# Minibinder interface with a Lactobacillus PTS enzyme IIA component

The target was the enzyme IIA component of a Lactobacillus PTS system.

Target sequence: MTEELLKAESCFVLRAEDRADMFAQVYKKLLEQGLVAAGFLDQVVDREEDFPTGLASCNLAPDLPNLAFPHTEGCFVKEQRVVPIKLLAPVSFKSMVDPSRELPVGFCFMLLDQKADGQAELLARTMTFLSQAEPAALSRIFAQTDPAGLYSALREEGF

Starting binder sequence: NPPKSIEEILEIAKSLLARLRELIDDGSGDSREFTKLIEEAEELIEELENNKDPTRSDIAKIALLFFEFQYLLRARRRARRRRQ

The predicted pose of the binder on its target:
């Protein structure tokens, strides 16, 4: 990434009861940091229900957690960021490719961008990283249980 | 269950292509962005049919196609709500 899209204060490690709880916890942090506007929580919850972002990771590398890429309309975003979120216990998301299926997701990359097409660019950059990183490096990143460790592992691998 | 083979990945890409073509056949709004996405899906399908060993890059392309598809659906729904 050519600019500081990844920030240590925006890397999270958390436990949530379900997807709505996860979004609520992350929203509080992002709001306190001035990264999002009021209304972001309702929008990300509604968007994920209508357009699920869960992705099965088995084809990226063996033994990786399933992923999700939650995002909103840009009008609820104040700053561009990729927000990594380690989930200490799986949270159910519906599959992007088959919304009738639920996936136990262990890690999210929340995409924040004000521009209409900017979130697709953040996803493209994130997927490029995931496709090029060594499988062992991905396993180490997704196994982190400390926010500072998660940030450092991603930076060391060139995220 | 997550996809584990070239056949499953190819079926996913073909399913997306069928959904895109159905939306264009419905005559909905401006179809230029859907047509571009169809071309991208067709290119991926051809690549997978010619190369039976799918890469992590192929999986990344599938995720991007579905993400862009969802974006176009949201834009289309907003545009239709503004019309009669």
């Amino acid at each position: 990434m050519t600019e500081e899209l990844l920030k240590a204060e925006s890397c999270f490690v958390l436990r949530a009861e379900d997807r709505a709880d996860m979004f609520a916890q992350v929203y509080k942090k992002l709001l306190e940091q001035g990264l999002v506007a009021a209304g972001f929580l309702d929008q990300v919850v509604d968007r994920e229900e209508d357009f699920p972002t869960g992705l099965a990771s088995c084809n990226l590398a063996p033994d990786l957690p399933n992923l999700a890429f939650p995002h909103t309309e840009g009008c609820f975003v104040k700053e561009q960021r990729v927000v990594p979120i380690k989930l200490l216990a799986p949270v159910s998301f519906k599959s992007m490719v088959d919304p009738s299926r639920e996936l136990p997701v262990g890690f999210c990359f929340m995409l924040l961008d004000q521009k209409a097409d900017g979130q697709a660019e953040l996803l493209a950059r994130t997927m490029t990283f995931l496709s090029q990183a060594e499988p062992a490096a991905l396993s180490r990143i997704f196994a982190q249980t400390d926010p500072a460790g998660l940030y450092s592992a991603l930076r060391e691998e060139g995220f | 269950n997550p996809p584990k083979s070239i056949e499953e990945i190819l079926e996913i890409a073909k399913s997306l292509l069928a959904r895109l073509r159905e939306l264009i056949d419905d005559g909905s709004g401006d179809s230029r962005e859907f047509t571009k996405l169809i071309e991208e899906a067709e290119e991926l399908i051809e690549e997978l049919e010619n190369n039976k060993d799918p890469t992590r890059s192929d999986i990344a392309k599938i995720a991007l196609l579905f993400f862009e598809f969802q974006y176009l659906l949201r834009a289309r729904r907003r545009a239709r709500r503004r019309r009669q």

All structures and effects on binding described here were computed, and none was measured in an experiment.

## The first half of helix 3

The first candidate carried p.Ala63Met, at a position in the binder's helix 3 where alanine rested against target Leu55. With this mutation in place, the binder was predicted to underperform the parent sequence, the best design up to that point. It could not be placed on the target reliably. Methionine probably needed more room than this close approach allowed.

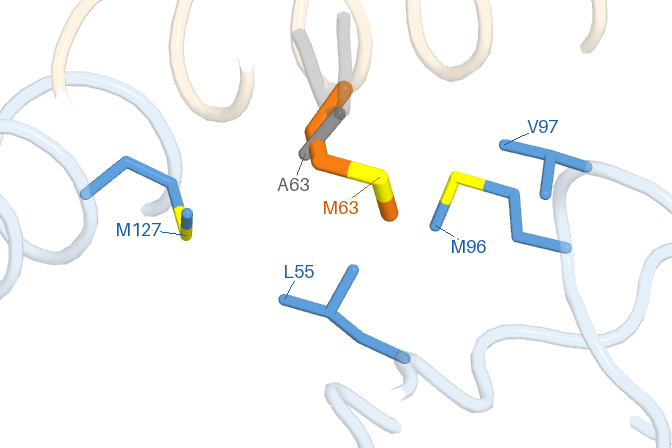
The p.Ala63Met site with target Leu55, Met96, Val97 and Met127, showing the old side chain in gray, the new one in orange and target residues in blue. Each close-up shows one of several predicted models, with close polar atoms joined by dashes; some don't hold up in repeat predictions, and the text doesn't count them.

Binder Leu64, which lay against target Leu123 and Ala124, was changed by p.Leu64Arg. The mutation appeared to impair predicted binding, and no dependable model of the complex emerged. A long, charged side chain was likely a poor match for this nonpolar patch.

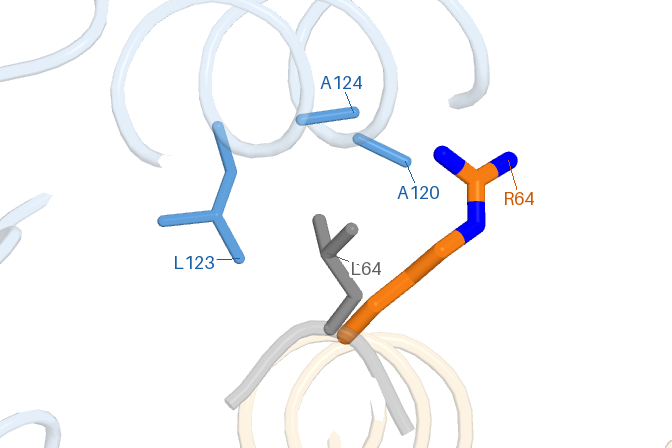
The p.Leu64Arg site with target Ala120, Leu123 and Ala124.

The mutation p.Arg56Lys replaced an arginine that contacted target Leu60 and Ser131 and hydrogen-bonded to the backbone of Leu130, Ser131 and Ala133. Bearing it, the binder was expected to bind much less strongly, and its position became uncertain. Lysine kept the charge, but its amine presumably could not reach several backbone carbonyls at once as arginine's broad guanidinium group could.

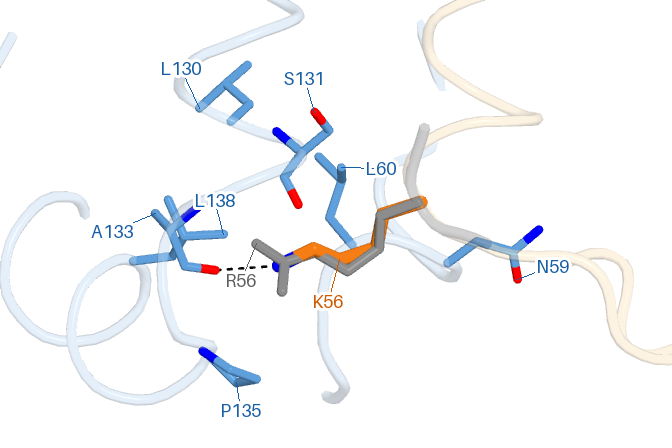
The p.Arg56Lys site with target Asn59, Leu60, Leu130, Ser131, Ala133, Pro135 and Leu138.

## The N-terminal loop and the aromatic residues of helix 3

In the binder's N-terminal loop, p.Pro2Leu altered a proline that only grazed target Cys58. This candidate roughly matched the parent sequence in the predictions and was not adopted. Leucine made no persistent contact with the target, suggesting that this position contributed little.

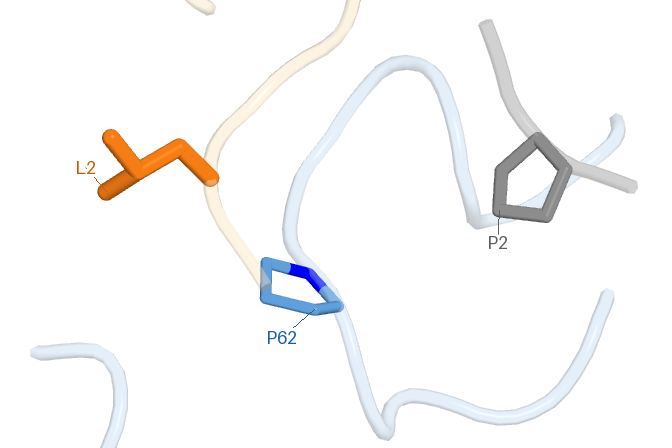
The p.Pro2Leu site near target Pro62, with the old binder overlaid on the new pose.

Binder Phe67, the site of p.Phe67Ile, nestled among target His71, Leu111, Gln119, Ala120 and Leu123. The mutation appeared to impair modelled binding severely, leaving no trustworthy arrangement of the two chains. Isoleucine, though hydrophobic, is shorter and branches near the backbone, so it probably could not fill the space occupied by the flat ring.

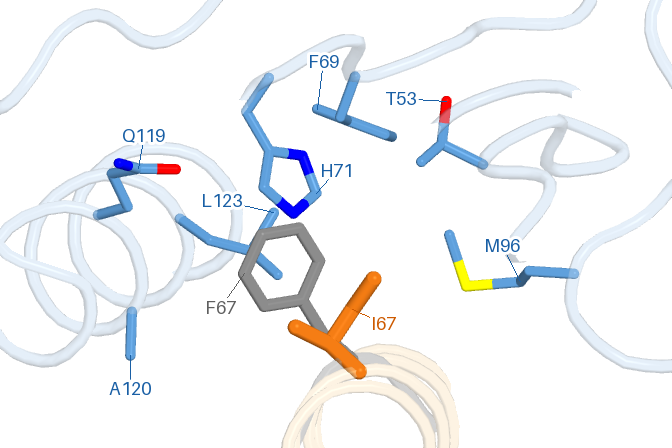
The p.Phe67Ile site with target Thr53, Phe69, His71, Met96, Gln119, Ala120 and Leu123.

One helical turn along, p.Tyr71Leu replaced a tyrosine that leaned on target Ala116. Bearing this substitution, the binder was predicted to bind more strongly, and it became the parent sequence. Leucine kept the Ala116 contact, while the backbone of binder Lys4 gained a hydrogen bond to target Asn59. A compact aliphatic side chain may have let the binder settle better, although the local contacts did not establish this.

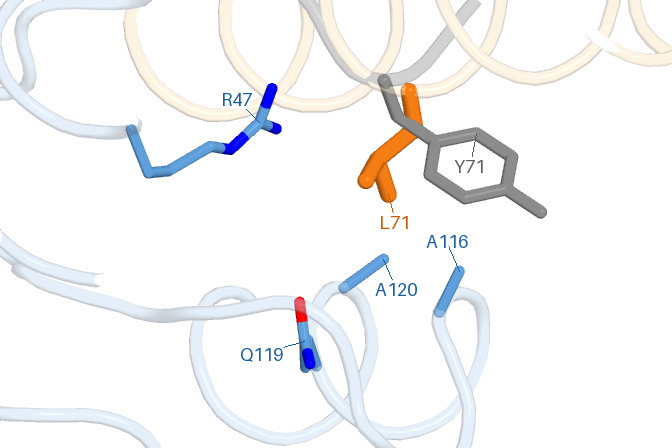
The p.Tyr71Leu site with target Arg47, Ala116, Gln119 and Ala120.

Back in the loop, p.Pro3Lys changed a proline that brushed target Cys58 and Asn59. With it in place, the binder fell short of the parent sequence in the predictions. Lysine found no lasting partner, and target Asn59 hydrogen-bonded to binder Ser5 instead of the Lys4 backbone. Proline's rigidity may have helped to shape the loop.

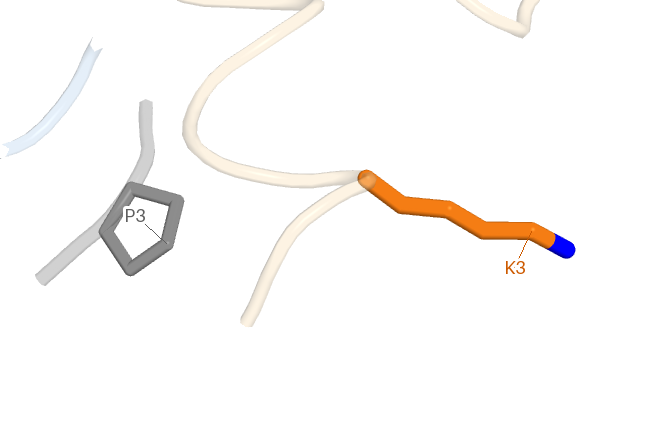
The p.Pro3Lys site, with the old binder overlaid on the new pose and no target residue near enough to draw.

## Helix 3 and the segment around target Asn59

The mutation p.Leu64Trp returned to the binder leucine that sat on target Leu123 and Ala124. It appeared to weaken predicted binding greatly, and the binder could not be positioned with confidence. The bulky indole probably did not fit. Taken with the arginine result, this suggested a site with little tolerance for anything larger than leucine.

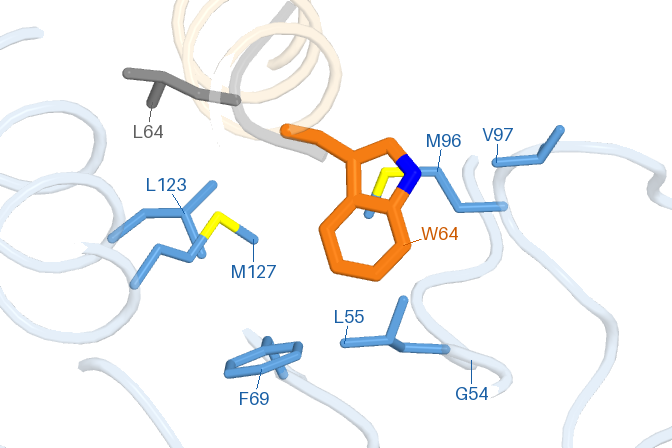
The p.Leu64Trp site with target Gly54, Leu55, Phe69, Met96, Val97, Leu123 and Met127.

Binder Gln70 touched target Phe51 and hydrogen-bonded to the backbone of Pro52. Bearing p.Gln70Ile, the binder was computed to bind less strongly. Isoleucine contacted target Phe51 and Met96. Elsewhere, binder Arg74 gained a hydrogen bond to target His71, and binder Arg77 a salt bridge to target Asp50. These gains apparently did not repay the loss of the Pro52 bond, which a hydrocarbon side chain could not make.

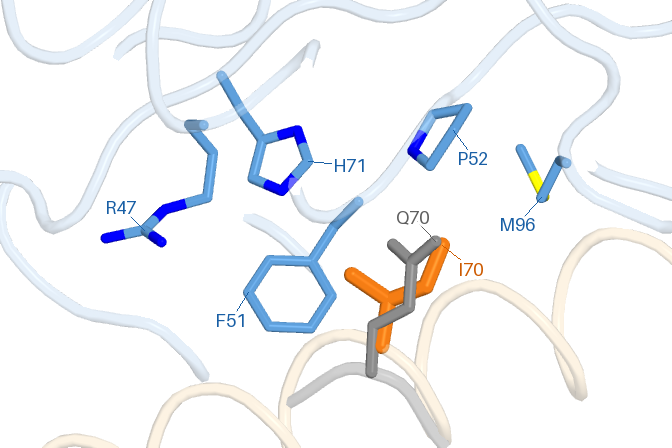
The p.Gln70Ile site with target Arg47, Phe51, Pro52, His71 and Met96.

The mutation p.Pro3Ala put a small residue in place of the binder proline that skimmed target Cys58 and Asn59. This candidate was predicted to underperform the parent sequence. Alanine had no stable target contact, and the rest of the interface offered no explanation. That both alanine and lysine did worse pointed to a role for proline's backbone constraint.

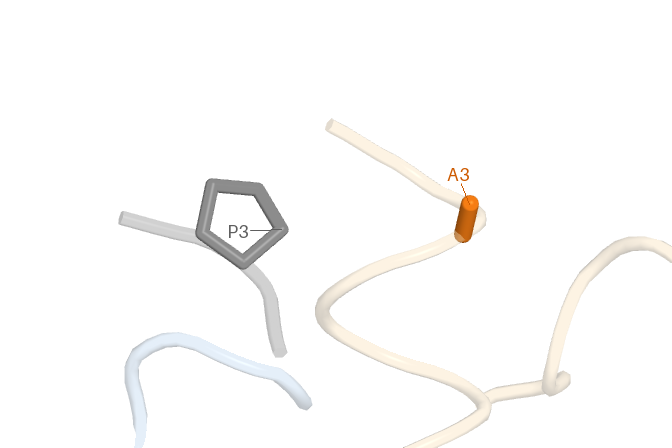
The p.Pro3Ala site, with the old binder overlaid on the new pose and no target residue within drawing range.

In helix 1, p.Ile9Val shortened a binder side chain that made only glancing contact with target Asn59. The mutation appeared to impair modelled binding sharply, and no reliable pose was found. So marginal a contact hardly explained the loss, and isoleucine may instead have supported the binder's own packing.

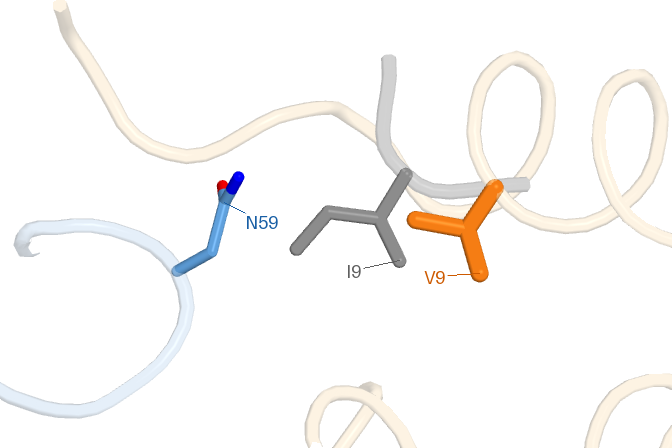
The p.Ile9Val site with target Asn59.

The mutation p.Arg74Leu removed a helix 3 arginine that contacted target Arg47, Phe51 and Glu73. It had formed a salt bridge with Glu73 but also held its positive charge close to that of Arg47. Bearing leucine, the binder was predicted to bind far more strongly, and it became the parent sequence. Leu74 lay on Phe51, binder Phe67 picked up target Met96, and binder Arg77 gained contact with Phe51 and a salt bridge to target Asp50. Relieving the repulsion while keeping nonpolar cover on Phe51 probably outweighed the lost salt bridge.

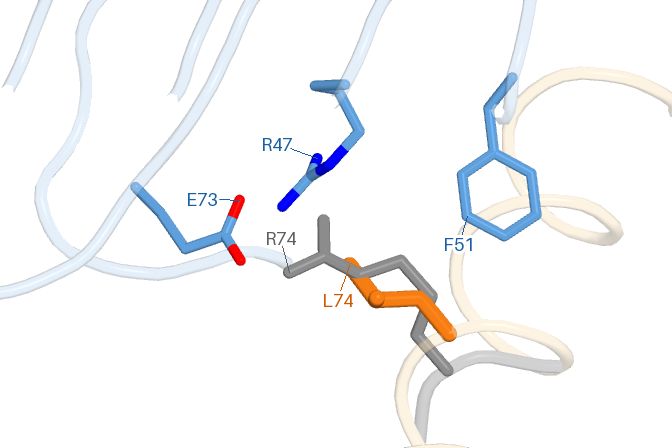
The p.Arg74Leu site with target Arg47, Phe51 and Glu73.

## Helix 1 and the loop leading into it

Binder Ser5, changed by p.Ser5Gly, had no consistent contact with the target. With glycine in place, the binder fell far below the parent sequence in the predictions. Glycine made no steady contact either, and the binder lost both the Lys4 backbone bond to target Asn59 and the contact of Ala63 with target Met127. Serine often caps the start of a helix, so glycine may have loosened this segment.

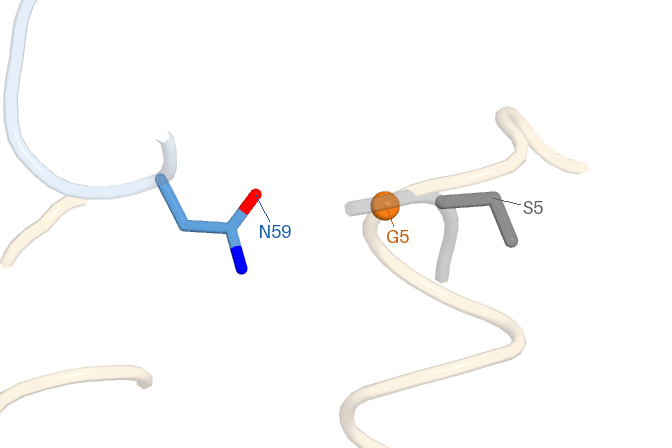
The p.Ser5Gly site with target Asn59.

Next, p.Ile9Val was tried in the parent sequence that now held Leu74, where Ile9 still lightly touched target Asn59. It again appeared to impair predicted binding severely. This time the complex could be modelled, but valine did not engage the target consistently. The repeated loss fitted a structural role for isoleucine, though the contacts did not show one.

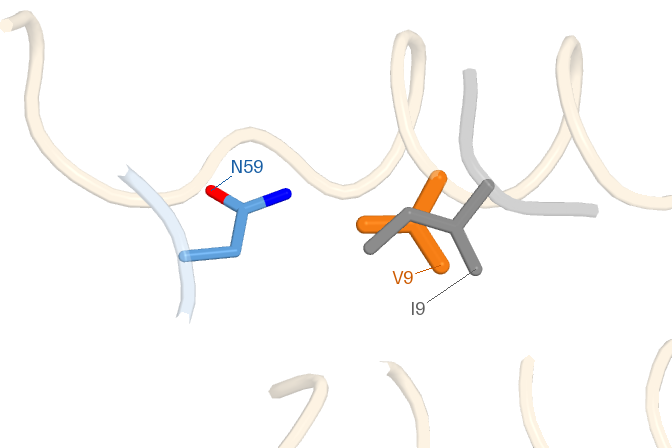
The p.Ile9Val site in the Leu74 background, with target Asn59.

Further along helix 1, p.Leu23Asn replaced a binder leucine with no regular target contact. Bearing this substitution, the binder was expected to bind more strongly, and the mutation was kept. Asparagine also stayed clear of the target. Binder Leu71 gained contact with target Ala120 and binder Leu74 with target Arg47, while binder Ala63 lost target Met127. The effect was presumably indirect, perhaps a small shift in how the helices sat.

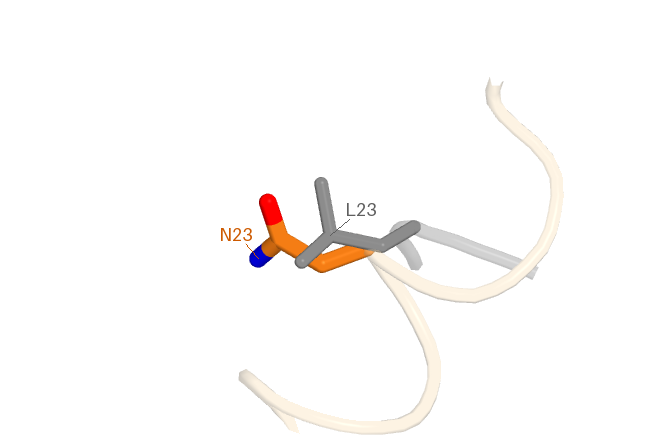
The p.Leu23Asn site, with no target residue close enough to draw.

## The resulting interface

The best design combined p.Tyr71Leu, p.Arg74Leu and p.Leu23Asn. Its interface was modelled with confidence, and its predicted binding was far better than that of the starting design.

Final binder sequence: NPPKSIEEILEIAKSLLARLRENIDDGSGDSREFTKLIEEAEELIEELENNKDPTRSDIAKIALLFFEFQLLLLARRRARRRRQ

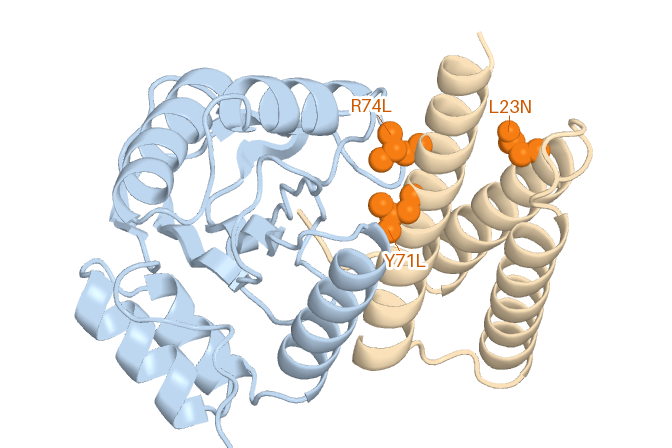
The whole final complex, with the target in pale blue, the binder in pale orange and side chains that differ from the start as orange spheres.

The predictions favored a binder whose helix 3 laid a closely fitted nonpolar face on the target: small Ala63 against Leu55, medium-sized Leu64 against Leu123 and Ala124, and aromatic Phe67 among His71, Met96, Gln119, Ala120 and Leu123. They preferred leucine to tyrosine at binder position 71, beside target Ala120, and to arginine at 74, beside target Arg47 and Phe51. They also favored polar side chains that reached the target's backbone, namely Arg56 at Leu130, Ser131 and Ala133, and Gln70 at Pro52. Binder Phe66 covered target Met96 and Val97, and binder Arg77 and Arg78 paired with target Asp50 and Glu73, but these positions were never varied.

The predictions disfavored extra bulk at binder positions 63 and 64, lysine at 56, isoleucine at 67 or 70, and positive charge at 74. They also favored keeping binder Pro3, Ser5 and Ile9 and placing asparagine at 23, even though these residues had little or no contact with the target.